Side-chain swaps in a minibinder against a Knr4/Smi1-like protein

The starting design is a 91-residue minibinder that rests its strands and a neighbouring loop against a Knr4/Smi1-like domain-containing protein from Pseudomonadota. All structures and binding effects described here come from a model, and none is an experimental observation.

Target sequence: MDLDTLTKTVHSASRKKFFRQKPMFTPYRATSLDELEAVERKIGVAMPGDLRRWILALGYGDIDEDLSFREEWFVAIESGELKGGALFAQDTLGNFYGFDICGCIYFFSRSAPVFSKLSESFSEFIEELVRRDYRILDWVDALATQRYEW

Starting design: MKLEDKKRLAEIAKLIVKAAKEEGAEVLEVEAAEVKGEINVFVTIKVNDKLYFLRFLYEDGKITDPYPLNSKAESVKKIALKIASVNNELS

Predicted complex (target, then binder):
């Protein structure tokens, strides 16, 4: 499934909460190409093209109130196996999500020095998240992890 | 979390802010949370406009086991060690 289709799917999705349908994606700030390029210059890392297109289309915001895309989460990975990549999102348990220089997507535990590959691209990450009914915390709780040598 | 641990963690948080500042880091957040039976202390610091995420364990009134998430730079390591030294100021 291509990124444009995934973007529309997530934008139109909702979840029944309490007594109403709640949007799956909750935006809180639109952005522009110029602003995203400034983020990349600040951290010294270019983001994957599909991640850039995602943020341009939806803005910064939250998926299912569990996974947060915010400008401040864009932080360079300065050491270890994935040096040259960056973090780009955080979940409600404080774990981080990042990409490597090839655009693969990773989970990083905030409470232990462990990580795990989630997908080969940002588009695949979103497709798998949709397949899992947006339940990011269940997905990452079940992962086999390995030590990250920072 | 026990009340005595909450009081001790509040004191530790104040010492963390002071210790980090002495090493040239601004603390943006100190948060304690229990994760899988262990009390974690998460510290977000800012150094020269860059963010770094640190995690310590809390055991027996002290913080241990520093874990820098996104950097092993000597300046970040030095800050983490300085933060851990707050244990020497606890009674």
């Amino acid at each position: 499934m291509d990124l444009d289709t995934l973007t529309k799917t997530v934008h139109s999705a909702s979840r029944k909460k309490f007594f109403r349908q709640k949007p799956m994606f909750t935006p809180y700030r639109a952005t522009s190409l110029d602003e995203l390029e400034a983020v990349e210059r600040k951290i010294g890392v270019a983001m994957p093209g599909d991640l850039r297109r995602w943020i341009l289309a939806l803005g910064y915001g939250d998926i299912d109130e569990d996974l947060s895309f915010r400008e401040e989460w864009f932080v360079a990975i300065e050491s270890g196996e994935l040096k040259g990549g960056a973090l780009f999102a955080q979940d409600t348990l404080g774990n981080f999500y990042g990409f490597d220089i090839c655009g693969c997507i990773y989970f990083f535990s905030r409470s232990a020095p462990v990580f795990s590959k989630l997908s080969e691209s940002f588009s695949e990450f979103i497709e798998e998240l949709v397949r899992r009914d947006y339940r990011i915390l269940d997905w990452v709780d079940a992962l086999a992890t390995q030590r990250y040598e920072w | 979390m026990k009340l005595e641990d909450k009081k001790r963690l509040a004191e530790i948080a104040k010492l963390i802010v002071k210790a980090a500042k002495e090493e040239g880091a601004e603390v943006l957040e100190v948060e304690a949370a229990e994760v899988k039976g262990e009390i974690n202390v998460f510290v977000t610091i800012k150094v020269n406009d860059k963010l770094y995420f640190l995690r310590f364990l809390y055991e027996d009134g002290k913080i241990t086991d520093p874990y820098p998430l996104n950097s092993k730079a000597e300046s970040v390591k030095k800050i983490a060690l300085k933060i851990a030294s707050v244990n020497n100021e606890l009674s």

On the binder's third strand, F53 sits in a hydrophobic patch made of target W73, V75, L87 and F96. Binder V35, F42, T44, R55 and Y67 meet the target loop from R110 to P113, while binder residues 69 to 72 reach target E78, S79, F96 and W150. From here on, residues belong to the binder unless marked as the target's.

The first variant combines K50R and K72N. K50, on the third strand, only grazes target E78, and K72 lies against target S79 and W150, hydrogen bonding to the latter's backbone. Predicted affinity is far higher, and both swaps are carried forward. R50 forms a salt bridge with target E78, while N72 keeps the lysine's contacts and adds a hydrogen bond from its backbone to target S79. Arginine's broad charged group may meet the glutamate more easily, though either swap could account for the gain.

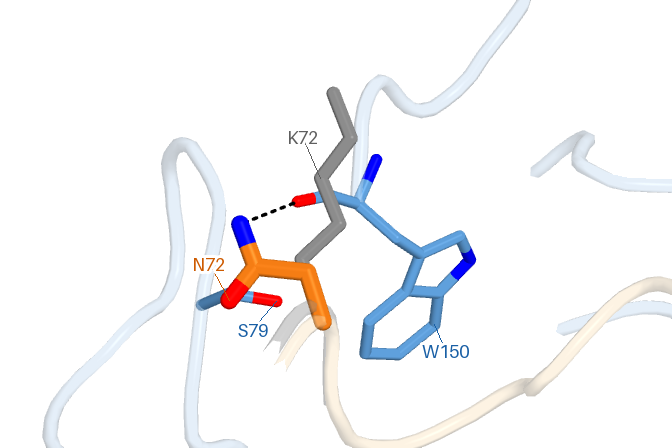
K72N beside target S79 and W150, with the old side chain gray, the new one orange and target residues blue. Throughout, dashed lines are the polar contacts of just the one model drawn; the text goes by what most predictions agree on, which may be fewer bonds.

E23L and S75E change the first and second helices, at positions with no lasting target contact. This variant ranks worse than the best design so far. Neither new residue engages the target, yet Y67 loses a hydrogen bond to the backbone of target S109 and L69 parts from target R110, suggesting an indirect effect.

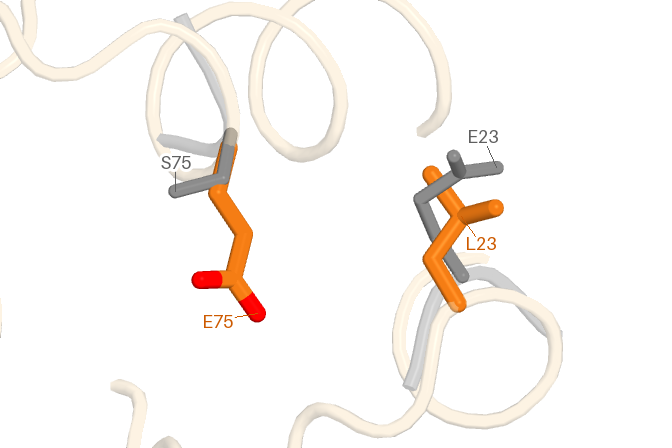
E23L and S75E, with no target residue close enough to draw.

Next, N40G replaces a second-strand residue that brushes target S111, and R50L replaces the arginine paired with target E78. By the model, the variant is far less likely to bind, and it finds no reliable placement. Leucine cannot form the salt bridge and glycine may loosen the strand, but the two effects cannot be separated.

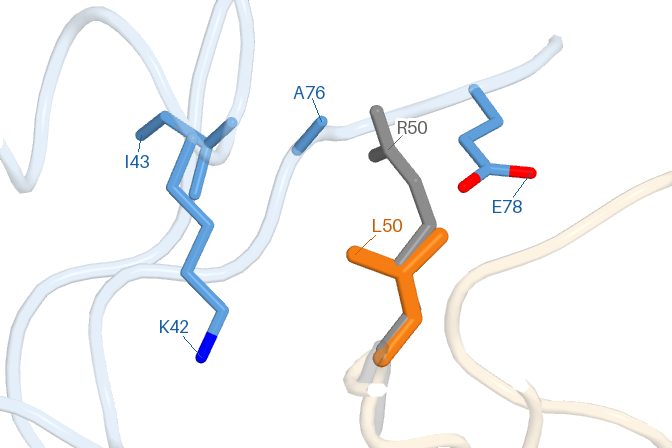
R50L laid onto the earlier design's pose, near target K42, I43, A76 and E78.

N40Y alone puts an aromatic ring at that same glancing contact with target S111. The swap is expected to reduce affinity. Y40 does settle against target S111, but Y67 loses its contact there and its hydrogen bonds to the backbone of target S109 and A112. The new ring may compete with Y67 for the same loop.

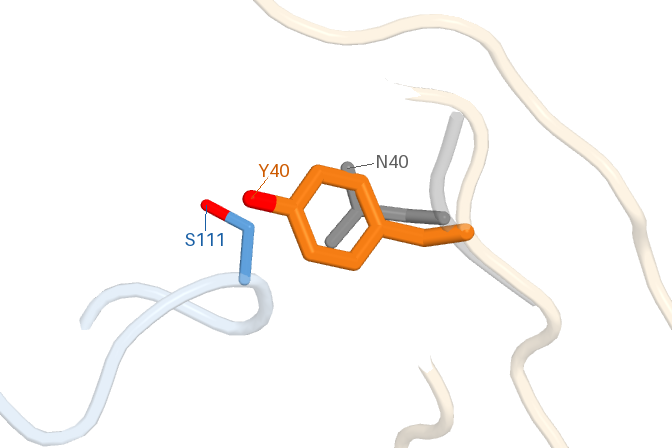
N40Y next to target S111.

A84E adds a charge to the second helix, where the alanine has no regular partner on the target. Predicted affinity is essentially unchanged, and the swap is not kept. E84 also stays clear of the target, which probably explains the tolerance, although Y67 slips off target S111.

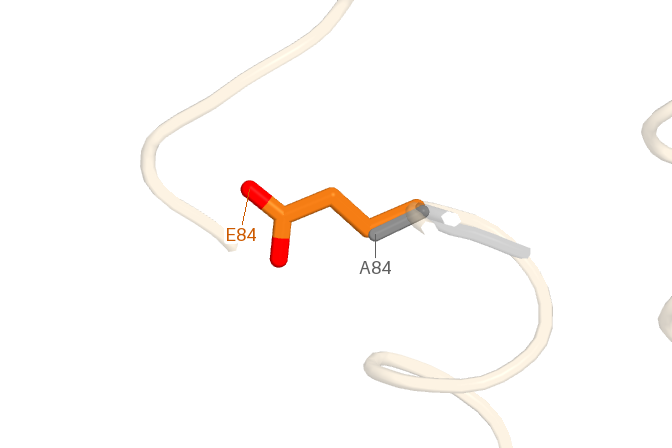
A84E, with no target residue within drawing range.

L54D alters a third-strand leucine that has only faint contact with target R110. It is predicted to be severely damaging, and no dependable binding arrangement emerges. So slight a contact hardly explains this. More plausibly, the leucine supports the binder's own fold, which a charged residue poorly suited to strands would disturb.

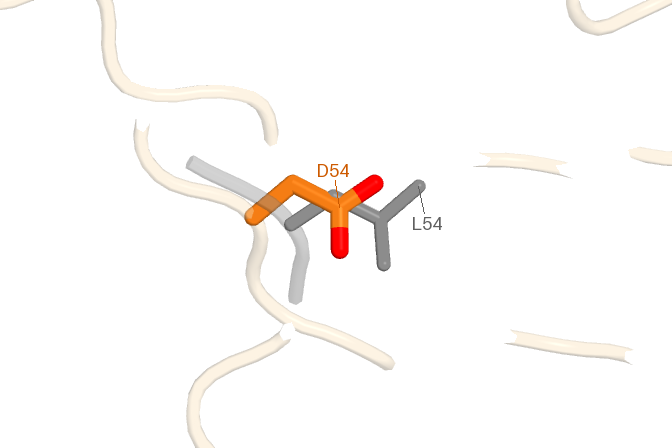
L54D, with no target residue near enough to show.

L69W enlarges a loop residue lying against target F96, R110 and W150. The variant ranks worse. Tryptophan keeps those partners and also reaches target L87 and F108, but Y67 loses its hold on target S109, S111 and A112. The extra bulk seems to gain hydrophobic contact at the expense of the nearby tyrosine.

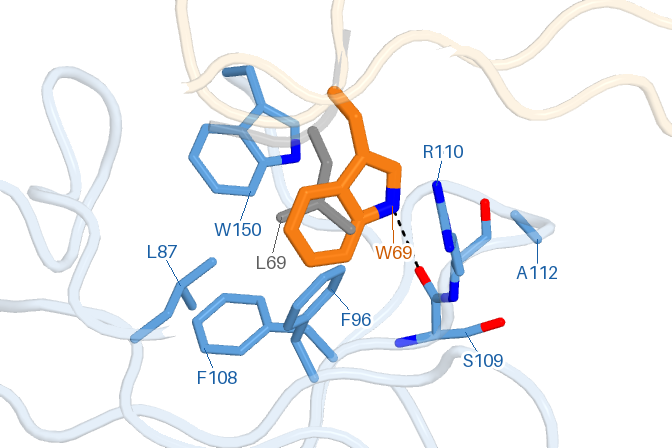
L69W among target L87, F96, F108, R110 and W150.

F42D comes with D49Q. On the second strand, F42 leans on target R110 and S111, while the backbone of loop residue D49 hydrogen bonds to target K42. Predicted affinity is much lower, and the model cannot place the binder with certainty. Aspartate might seem a good partner for an arginine, but it lacks the ring's broad surface. D49Q may also contribute.

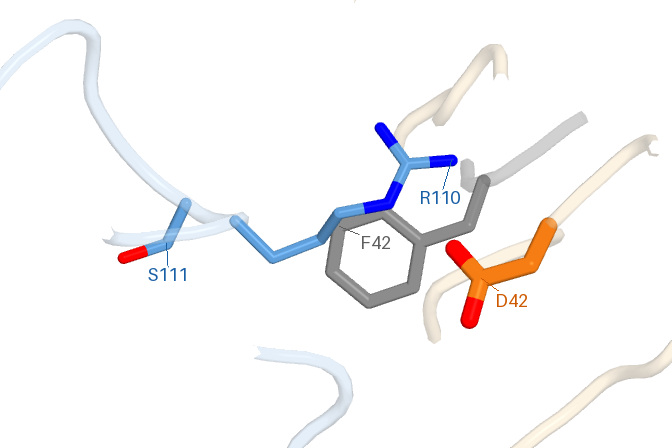
F42D beside target R110 and S111.

F42V exchanges the same ring for a small hydrophobic group, and Y52L replaces a third-strand tyrosine that touches and hydrogen bonds to target E78. The pair ranks far worse, again without a trustworthy complex. Hydrophobic character alone is apparently not enough at one or both positions, and leucine has no hydroxyl to offer the glutamate.

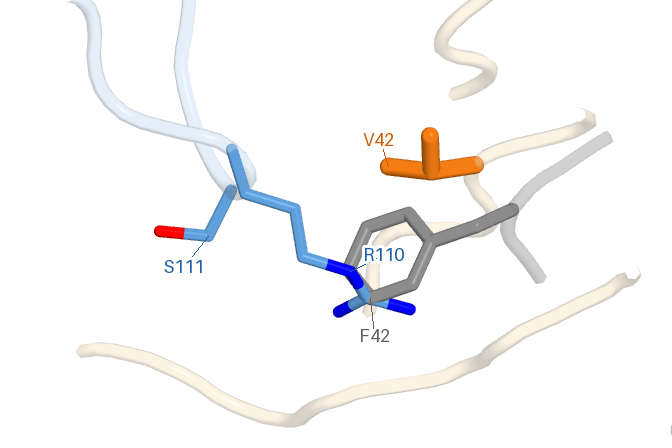
F42V beside target R110 and S111.

F53V shortens the residue nestled among target W73, V75, L87, F96 and R110. This single swap is expected to reduce affinity sharply, and it leaves the binder's position uncertain. Valine suits a strand, so the likelier problem is that it is too short to fill the hydrophobic patch.

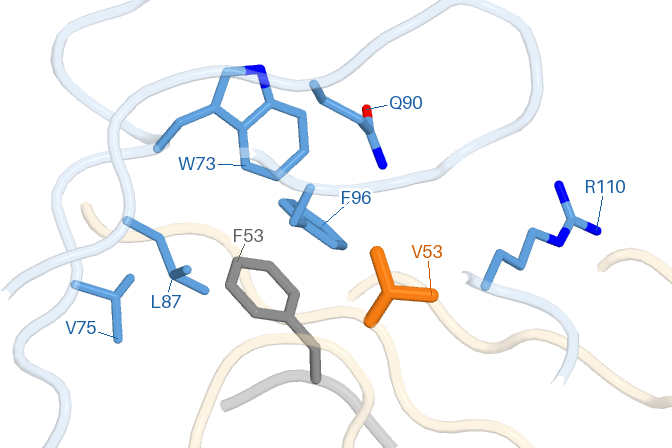
F53V among target W73, V75, L87, F96 and R110.

P68N changes the loop proline between Y67 and L69, which only skims target W150. It is predicted to be advantageous and joins the best design so far. N68 makes just as little contact, while Y67 gains packing against target R110 and gives up a hydrogen bond to target W150. Releasing proline's constraint on the backbone may let the loop settle more comfortably.

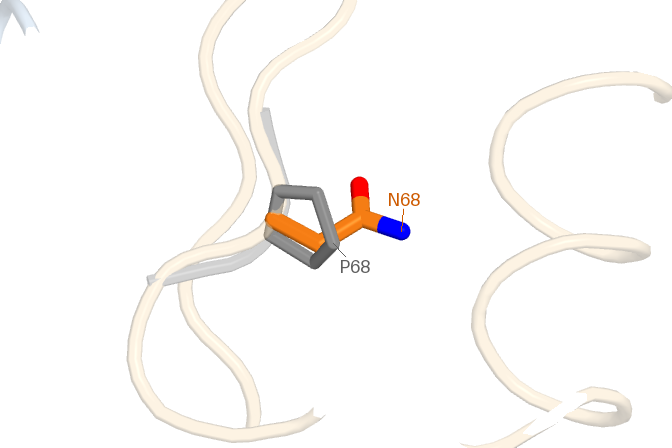
P68N, with no target residue close enough to draw.

L28I, at a first-strand position without a persistent target contact, is paired with N72K, which restores the original lysine beside target S79 and W150. The model finds this variant less likely to bind. I28 stays out of contact and K72 additionally reaches target E149, but L51, F53 and L69 lose target E72, W73 and W150, respectively. The longer lysine may shift the binder, though a role for L28I cannot be excluded.

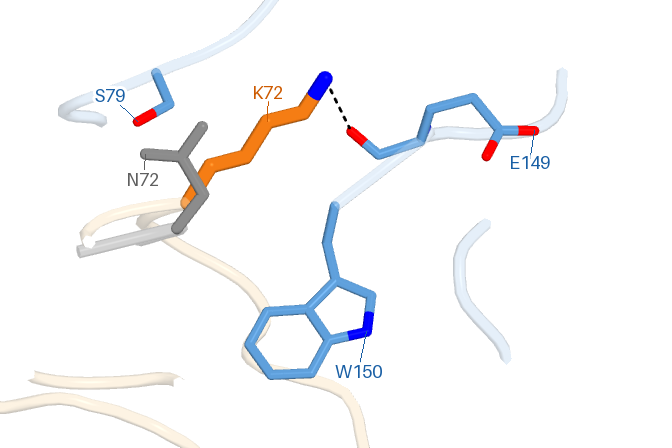
N72K near target S79, E149 and W150.

Y67I and N70Q both fall in the binder's contact loop. Y67 lies along target R110 to P113 and hydrogen bonds to the backbone of target S109 and A112, while N70 pairs backbone to backbone with target E78. Predicted affinity is far lower. I67 has no stable target contact, and Q70 rests on target W150 instead. Losing the tyrosine's ring and hydroxyl is a likely cause, although it is not tested alone.

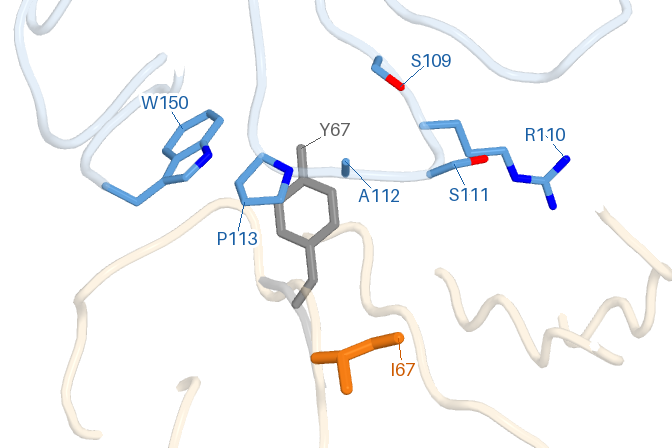
Y67I beside target S109 to P113 and W150.

F42Y adds a hydroxyl to the ring facing target R110 and S111, and L69F replaces the leucine touching target F96, R110 and W150. Together they are predicted to be damaging. Y42 keeps the same partners, while F69 trades target R110 for target L87 and F108, and Y67 no longer rests on target R110 or S111. The resemblance to L69W suggests that a ring at 69 unsettles Y67, though F42Y may share the blame.

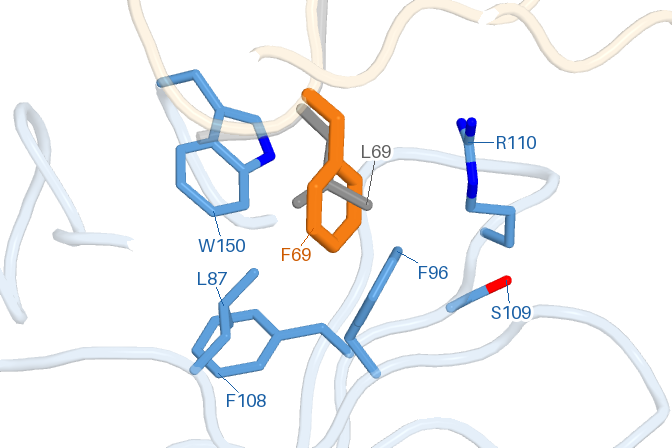
L69F among target L87, F96, F108, R110 and W150.

L54F changes a residue whose backbone now hydrogen bonds to target R110, and Y67A trims the tyrosine spanning target S109 to P113. The variant ranks far worse. Neither new residue holds a contact with the target, and F53 and L69 lose target W73 and F96, respectively. This fits an anchoring role for Y67, but a bulkier residue at 54 could also distort the strand.

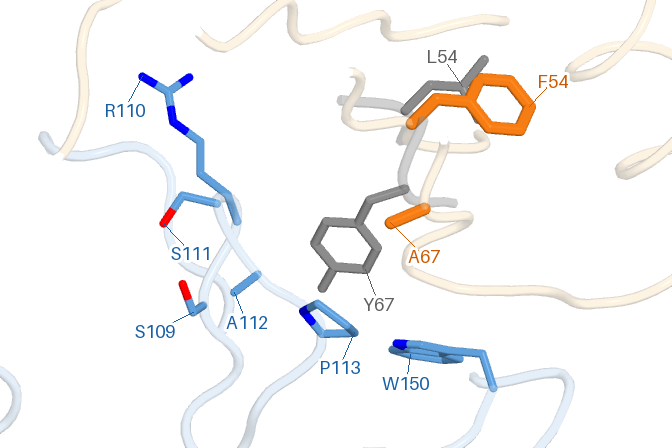
Y67A and L54F, with target S109 to P113 and W150.

R55Q replaces a third-strand arginine that lies against target S111 and hydrogen bonds to its backbone. By the model, binding becomes much less likely. Q55 still touches the serine but loses the hydrogen bond, and both L54 and Y67 lose their contacts with target R110. Glutamine can donate hydrogen bonds too, so arginine's reach or charge is probably what matters.

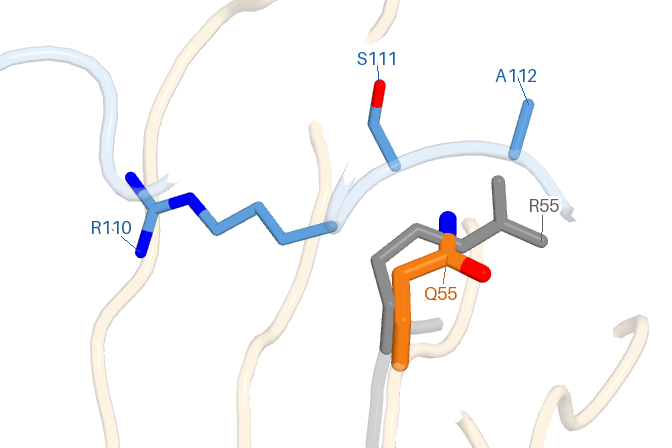
R55Q beside target R110, S111 and A112.

The best design overall carries K50R, P68N and K72N. It ranks far better than the starting design, and its interface is predicted with confidence.

Final design: MKLEDKKRLAEIAKLIVKAAKEEGAEVLEVEAAEVKGEINVFVTIKVNDRLYFLRFLYEDGKITDPYNLNSNAESVKKIALKIASVNNELS

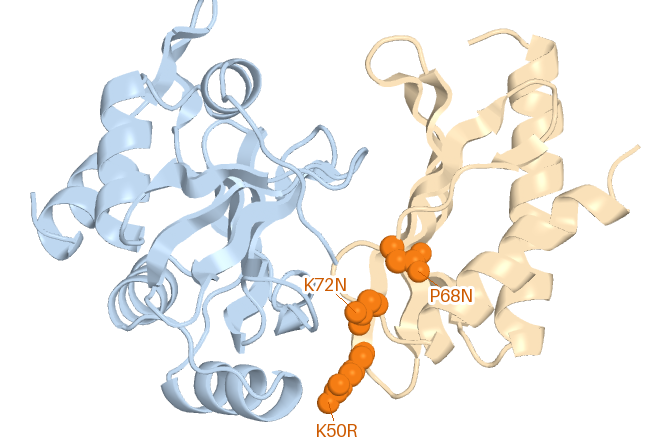
The final complex, with the target pale blue, the binder pale orange and side chains that differ from the start as orange spheres.

Against this target, the predictions favor a large hydrophobic ring at 53 to fill the patch around target W73, V75, L87 and F96, and arginine at 55 to reach the backbone of target S111. They also favor leucine at 69 and asparagine over proline at 68. With less certainty, because the swaps come in pairs, they favor F42 and Y67 against the target loop from S109 to P113, R50 and Y52 as polar partners for target E78, and a compact asparagine at 72. They argue against shrinking the interface rings, putting aspartate at 54, or adding aromatic bulk at 40 or 69, where new contacts come with a loss of those made by Y67.